# Side-chain swaps in a nanobody designed against a Tox-ART-HYD1 protein

The target is a Tox-ART-HYD1 domain-containing protein from Mizuhopecten yessoensis.

Target sequence: MAGEQTQTLYHHTTKEGANGILKSGHIKESTDMKIGAVYGPGVYMTSYGPEKSQEEIALNNYGNQKGIAIKILQAGKTDAIIAIDIPISQVDKVNSIRDIYIANGNVTLRDKKYSLYVRDVCGNAIIRLQCNSHLSSRSSNDVL

Starting nanobody, numbered sequentially: EVQLVESGGGLVQAGGSLRLSCVASGITISSRVMAWYRQPPGNERDWVATIRPDGTFYADSVKGRFTVSRDNAKNTLYLQMNSLEPEDTATYYCWDRKSNIWGQGTLVTVSS

This is the structural model for those sequences.
């Protein structure tokens, strides 16, 4: 079955950002080339999931510098995780020492299997939501 | 092996035009996300323009003056630069997002 093979990738964001994603039904592409979107417009994701520490994710996602990582952690940009099963054909893996995948344009949730994790005060990722891909978006009242 | 070779740079007076070319080998550019960056003398590399299968995107400083395009038959990326200003003086680099490979660059100098 060519072209429909999927992989699980993770979008790390704030709790507020995750709520916005669930409400809108899509992950908006990043355009801030100075922070976070250094490889151009797109939705930035990683194979680094809830099993990684928040510091590891911040270093991977925002440049391998501790000072920037501290600011990202303080801003809560690793406090929520959208796990999404996305077709391999919809993302580019950047040839980089960082684990970075980029989708072109917004990523729609309703046609994909996805989950939400939220980090507790100890940094443990706690699952809050799991949704299967075959559902038409009838109504999503599952928010943080 | 992915290689990107820029050409078309040179000296041009303010208000003038120049077209940069980036010939790619080792990849087929038709469905790739590719970009132009520039490095002004003594400064960091700045994003200029991106081309994707679904559209083109520009830094605010060049919007309306620069156009990124590609010729799939020649496997070549272009940057058409119009209404050039001295602030556009830089070494211009072609970049392929998936491979993270840069060309060697081509120097554009805009004189007043």
């Amino acid at each position: 079955m060519a072209g429909e093979q999927t992989q699980t990738l993770y979008h790390h964001t704030t709790k507020e950002g995750a709520n916005g994603i669930l409400k809108s039904g899509h992950i908006k592409e990043s355009t801030d080339m100075k922070i976070g979107a250094v490889y151009g417009p797109g939705v930035y994701m990683t194979s680094y999931g809830p099993e990684k520490s928040q510091e590891e994710i911040a270093l991977n996602n925002y440049g391998n510098q501790k000072g920037i990582a501290i600011k990202i952690l303080q801003a809560g940009k690793t406090d929520a995780i959208i796990a999404i099963d996305i077709p391999i054909s919809q993302v580019d893996k950047v040839n980089s020492i960082r684990d970075i995948y980029i989708a072109n344009g917004n990523v729609t949730l309703r046609d994909k299997k996805y989950s939400l994790y939220v980090r507790d005060v100890c940094g443990n990722a706690i699952i809050r939501l799991q949704c299967n891909s075959h559902l038409s978006s009838r109504s999503s009242n599952d928010v943080l | 092996e992915v290689q990107l070779v820029e050409s078309g740079g040179g000296l041009v007076q303010a208000g003038g035009s120049l077209r940069l070319s980036c010939v790619a080998s080792g990849i087929t550019i038709s469905s790739r996300v590719m970009a132009w960056y520039r490095q002004p003398p003594g400064n960091e590399r700045d994003w200029v323009a991106t081309i994707r299968p679904d559209g083109t995107f520009y830094a605010d400083s060049v919007k309306g003056r620069f156009t990124v395009s590609r010729d799939n038959a020649k496997n070549t990326l272009y940057l058409q630069m119009n209404s050039l200003e001295p602030e556009d003086t830089a070494t211009y680099y072609c970049w392929d997002r998936k491979s993270n490979i840069w060309g060697q660059g081509t120097l554009v100098t805009v004189s007043s």

All structures and binding outcomes described here are computational predictions rather than measurements.

## The arginines of CDR2 and CDR3

Problem: The starting nanobody is the first template, the design a variant must beat. What does R52Y/R97T, in CDR2 and CDR3, do?

Solution: Computed binding goes down sharply. In the template, Arg52 forms a salt bridge with target Glu29, hydrogen-bonds to the Pro41 backbone and rests against Asn104. Arg97 pairs with target Asp92, hydrogen-bonds to Asn104 and the Pro41 backbone, and lies against Tyr39 and Ile102. The variant lacks both charges and has no reliable pose, but this result cannot divide the blame between the swaps.

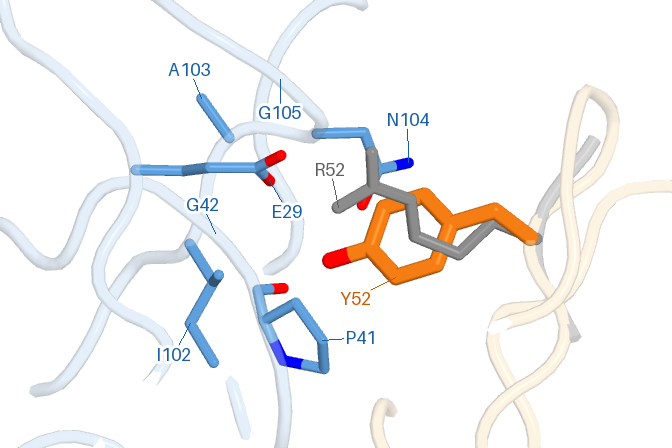
R52Y overlaid on the template's pose near Glu29, Pro41 and Asn104, with the old side chain gray, the new one orange and target residues blue. In every panel, a dashed line is a polar contact in that particular model; some don't hold up in repeat predictions, and the text doesn't count them.

Problem: How does R52F fare with Arg97 left in place?

Solution: It is strongly disfavored by the calculation, which finds no convincing placement for the nanobody. Phenylalanine can neither pair with target Glu29 nor donate a side-chain hydrogen bond to Pro41, and its ring apparently offers little in return.

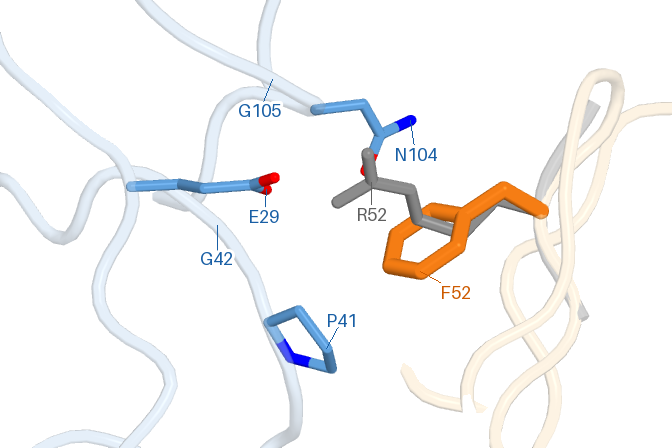
R52F overlaid on the template's pose beside target Glu29, Pro41 and Asn104.

Problem: What about R97V alone, in CDR3?

Solution: The swap is predicted to weaken binding greatly, and the pose becomes uncertain. Arginine combines a long stem, suited to packing, with a charged tip that donates hydrogen bonds. Valine has no such tip for target Asp92 and is probably too short to span Tyr39 and Ile102.

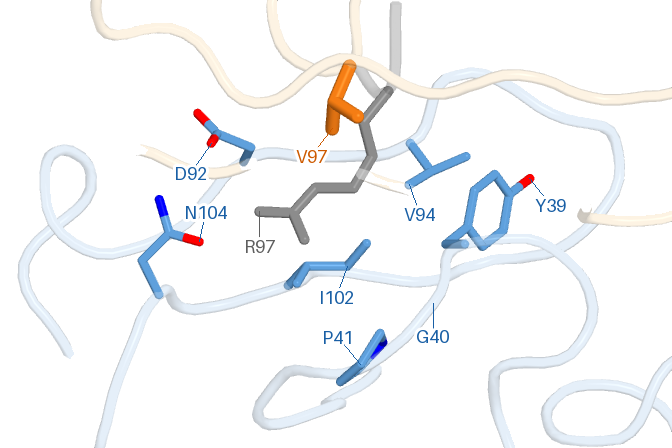
R97V among target Tyr39, Pro41, Asp92, Ile102 and Asn104.

## CDR3 at target Asn95 and CDR2 at target Pro41

Problem: Further along CDR3, what is the effect of S99L?

Solution: Predicted binding is improved, and this variant becomes the template. Ser99 and Leu99 both hydrogen-bond to target Asn95 through their own backbone, so the contacts do not explain the gain. Leucine may suit the loop's bound shape better.

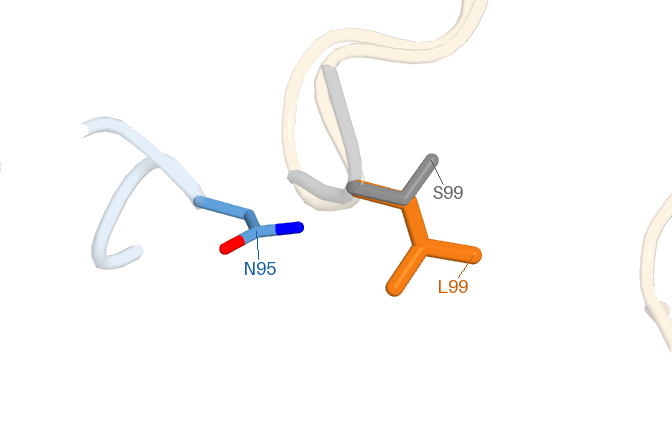
S99L next to target Asn95.

Problem: On the Leu99 template, what follows from R52H in CDR2?

Solution: Predicted binding is much reduced, with no dependable pose. Histidine can form hydrogen bonds, but it is shorter than arginine and mostly uncharged at neutral pH. It probably cannot replace the salt bridge to target Glu29.

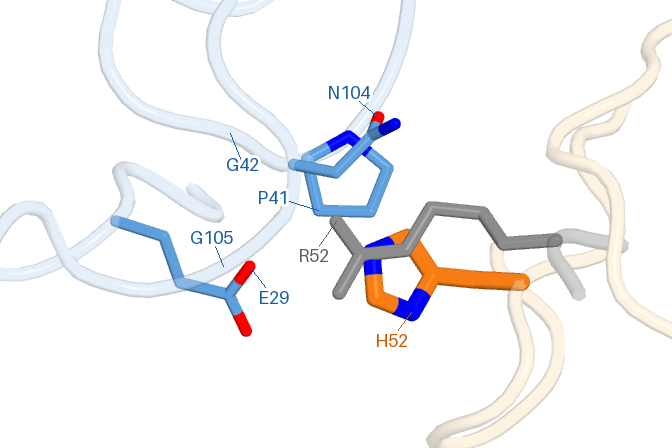
R52H near target Glu29, Pro41 and Asn104.

Problem: How does R52F behave now that Leu99 is present?

Solution: Again it is predicted to be highly deleterious. The pose is as uncertain as before, so the CDR3 change does not make up for losing arginine's links to target Glu29 and Pro41.

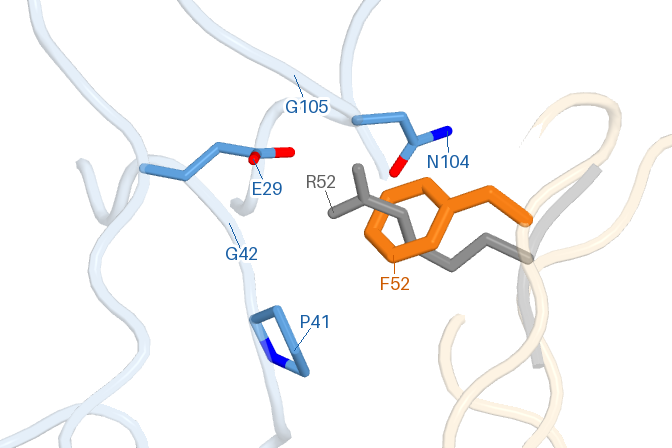
R52F in the Leu99 background, near target Glu29, Pro41 and Asn104.

Problem: What happens when F57W enlarges an aromatic side chain in CDR2?

Solution: Computed binding goes down. Trp57 sits against target Pro41 just as Phe57 does, but the nanobody shifts, and the backbones of its Lys98 and Leu99 lose their hydrogen bonds to target Asn95. The larger ring seems to be accommodated at the expense of CDR3.

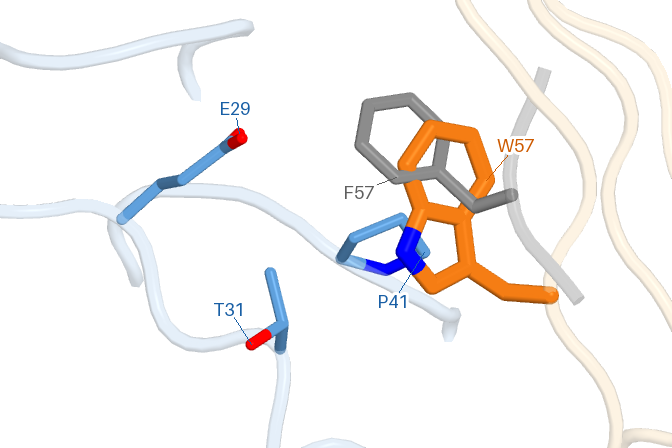
F57W beside target Glu29, Thr31 and Pro41.

Problem: Does L99I, which exchanges leucine for its isomer in CDR3, make a difference?

Solution: It is predicted to weaken binding, so Leu99 stays. The backbone hydrogen bond to target Asn95 disappears, and Ile99 makes no lasting contact with the target. Unlike serine and leucine, which both keep that bond, isoleucine branches right beside the backbone and may constrain the loop awkwardly.

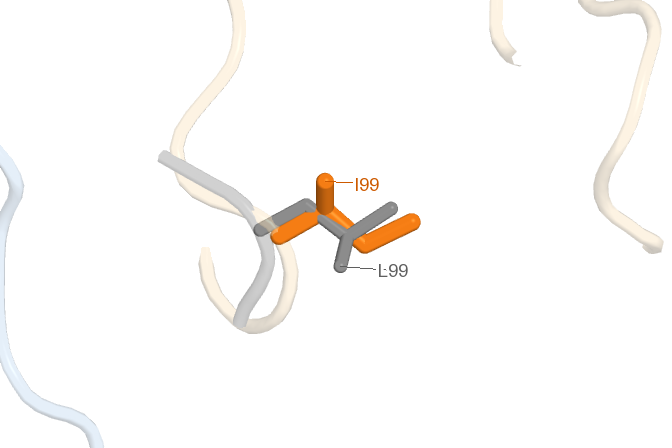
L99I with the template overlaid on the variant's pose, and no target residue near enough to draw.

Problem: What comes of F57K/N100D, which puts a positive charge in CDR2 and a negative one in CDR3?

Solution: The calculation heavily disfavors the pair and yields no trustworthy pose. Lysine replaces the nonpolar ring that meets target Pro41. Aspartate lacks the amide donor with which Asn100 probably bonds to the backbone of target Asn95. Either change, or both, could be responsible.

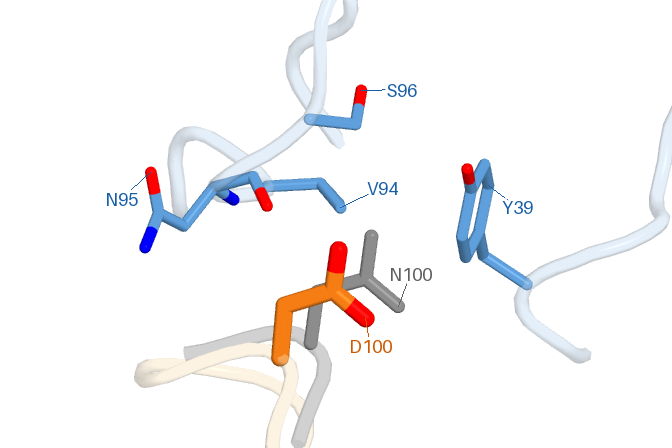
N100D near target Tyr39, Val94, Asn95 and Ser96.

Problem: What if that CDR3 position stays neutral, with N100S?

Solution: Predicted binding is reduced. Ser100 touches target Val94 but does not keep asparagine's hydrogen bond to the Asn95 backbone. The pose moves, breaking the backbone bond between binder Lys98 and Asn95, the bond from Arg52 to Pro41, and Arg97's packing against Tyr39. Asparagine's longer reach appears to help hold the whole nanobody in position.

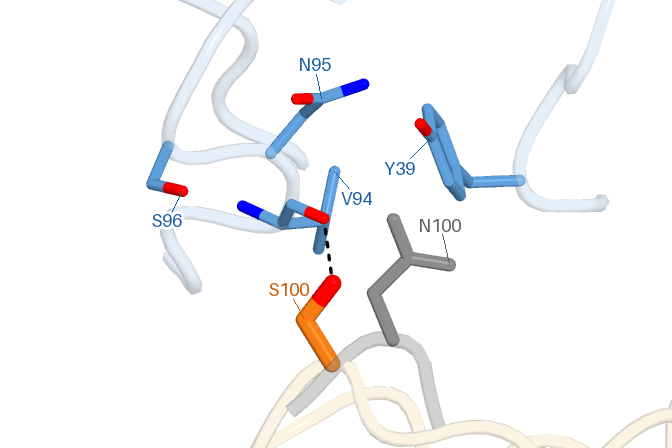
N100S near target Tyr39, Val94, Asn95 and Ser96.

## Around target Asp92, Asn104 and Pro41

Problem: How does V33T/K98R, in CDR1 and CDR3, compare with the template?

Solution: The pair is predicted to be beneficial and is carried forward. Val33 only grazes target Asp92 and Asn104, whereas the similarly sized Thr33 has a hydroxyl and hydrogen-bonds to Asn104. Arg98 keeps lysine's backbone bond to target Asn95 and adds a salt bridge to Asp92, plausibly through its longer reach and broader charged tip. Neither swap is tested alone, so the credit belongs to the pair.

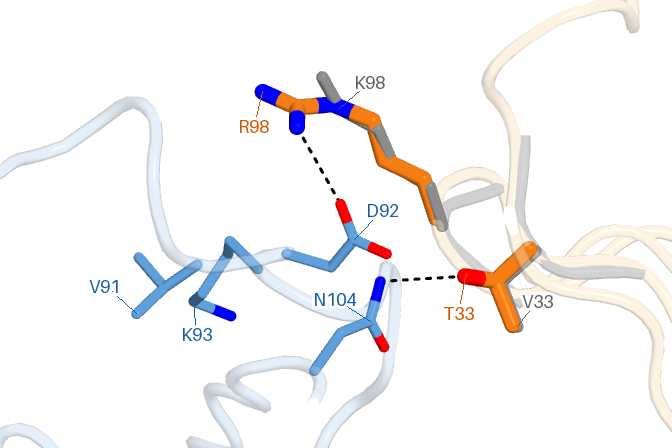
K98R and V33T with target Val91, Asp92, Lys93 and Asn104.

Problem: What does F57V, a smaller side chain in CDR2, do on this template?

Solution: Computed binding goes up, making this variant the new template. Val57 still rests on target Pro41, and the binder's framework Trp47 now does too. Arg98 gains a hydrogen bond to the backbone of target Val91, while Arg52 loses its bond to Pro41 but stays paired with Glu29. Given the earlier tryptophan result, less bulk here may let the surfaces settle together better.

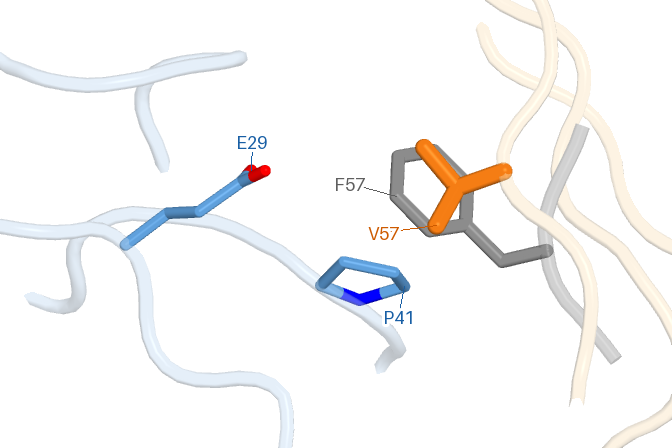
F57V beside target Glu29 and Pro41.

## The binder residues facing target Glu29 and Asp92

Problem: With Arg98 now beside target Asp92, what is the result of R52M/R97S in CDR2 and CDR3?

Solution: Predicted binding falls steeply, and no clear pose emerges. Methionine is long and flexible like arginine but has no charge for target Glu29. Serine is likely too small to fill Arg97's place between Tyr39, Ile102 and Asp92. Retaining Arg98 does not offset the combined loss.

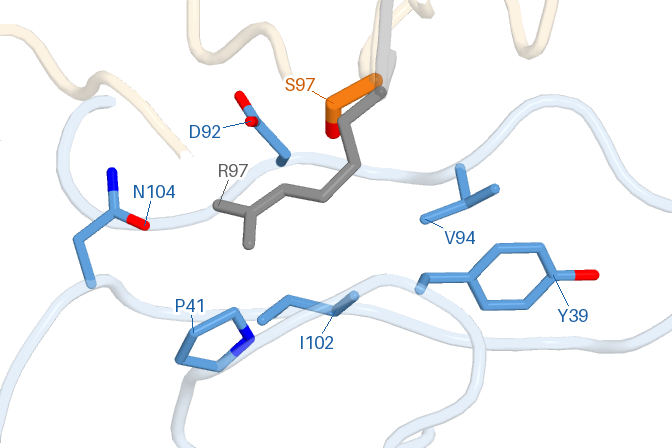
R97S overlaid on the template's pose among target Tyr39, Pro41, Asp92, Ile102 and Asn104.

Problem: How does a neutral amide perform in CDR2, with R52Q?

Solution: It is predicted to weaken binding substantially. Gln52 hydrogen-bonds to target Asn104 and the Pro41 backbone, and binder Arg97 gains a bond to the Tyr39 backbone, but the salt bridge to Glu29 is gone. Since F57V is favored despite losing Arg52's bond to Pro41, the charge pair looks more important than these hydrogen bonds. That reading fits every replacement tried at position 52.

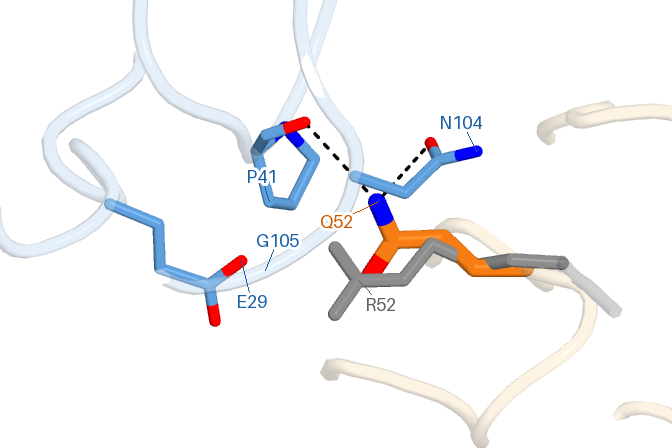
R52Q near target Glu29, Pro41 and Asn104.

Problem: What happens to CDR3 with R97Y/R98L?

Solution: The pair is predicted to be severely deleterious, leaving the nanobody without a credible pose. Tyrosine and leucine offer packing surface, but neither can form the salt bridge that each arginine makes with target Asp92. Leucine also cannot reproduce Arg98's side-chain bond to the Val91 backbone. The cost of each swap separately is unknown.

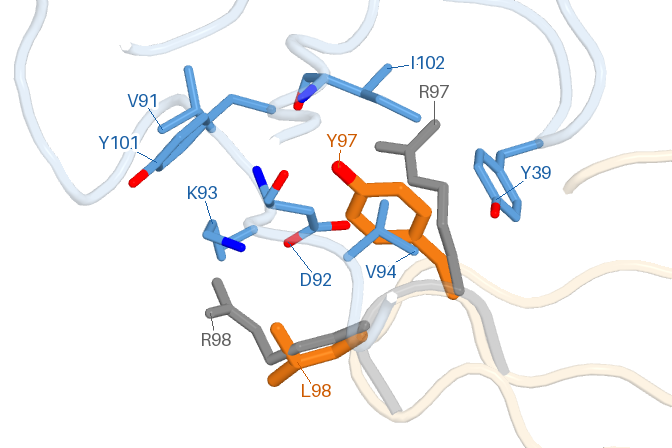
R97Y/R98L overlaid on the template's pose near target Tyr39, Val91, Asp92 and Ile102.

## What the target wants from a binder

The best design overall carries V33T/F57V/K98R/S99L, and its predicted binding is far better than the starting nanobody's, with a confidently modelled interface.

Final sequence: EVQLVESGGGLVQAGGSLRLSCVASGITISSRTMAWYRQPPGNERDWVATIRPDGTVYADSVKGRFTVSRDNAKNTLYLQMNSLEPEDTATYYCWDRRLNIWGQGTLVTVSS

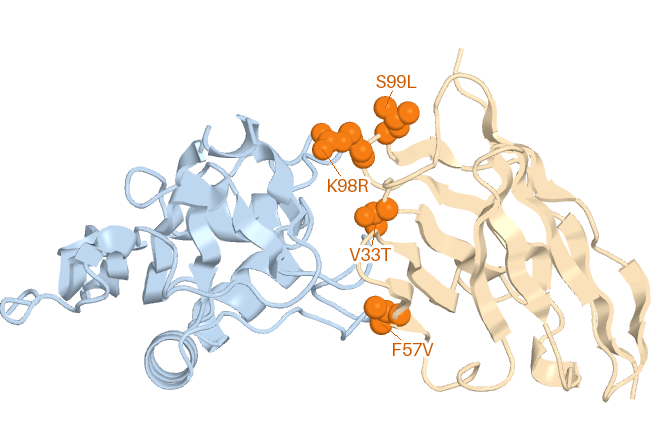
The whole final complex, with the target pale blue, the binder pale orange and the side chains that differ from the start as orange spheres.

The predictions favor long, positively charged side chains opposite the target's acidic residues. Binder Arg52 serves Glu29, while Arg97 serves Asp92 and also engages Tyr39, Pro41, Ile102 and Asn104. Arg98 at Asp92 and Thr33 at Asn104 are favored as a pair.

Along target Val94 and Asn95, the calculation prefers a CDR3 that keeps its hydrogen bonds, with leucine at 99 and asparagine at 100. At target Pro41 it prefers a compact nonpolar residue, Val57, alongside binder Trp47 and Thr50. Binder Trp47 also meets target Met33, Tyr37 bonds to the Val38 backbone, and Trp95 lies against Tyr39, though these binder residues are never varied.

The predictions argue most strongly against giving up Arg52 or Arg97, since every variant that does so fares far worse, as does the F57K/N100D pair. They also disfavor added bulk at 57, isoleucine at 99 and the shorter serine at 100.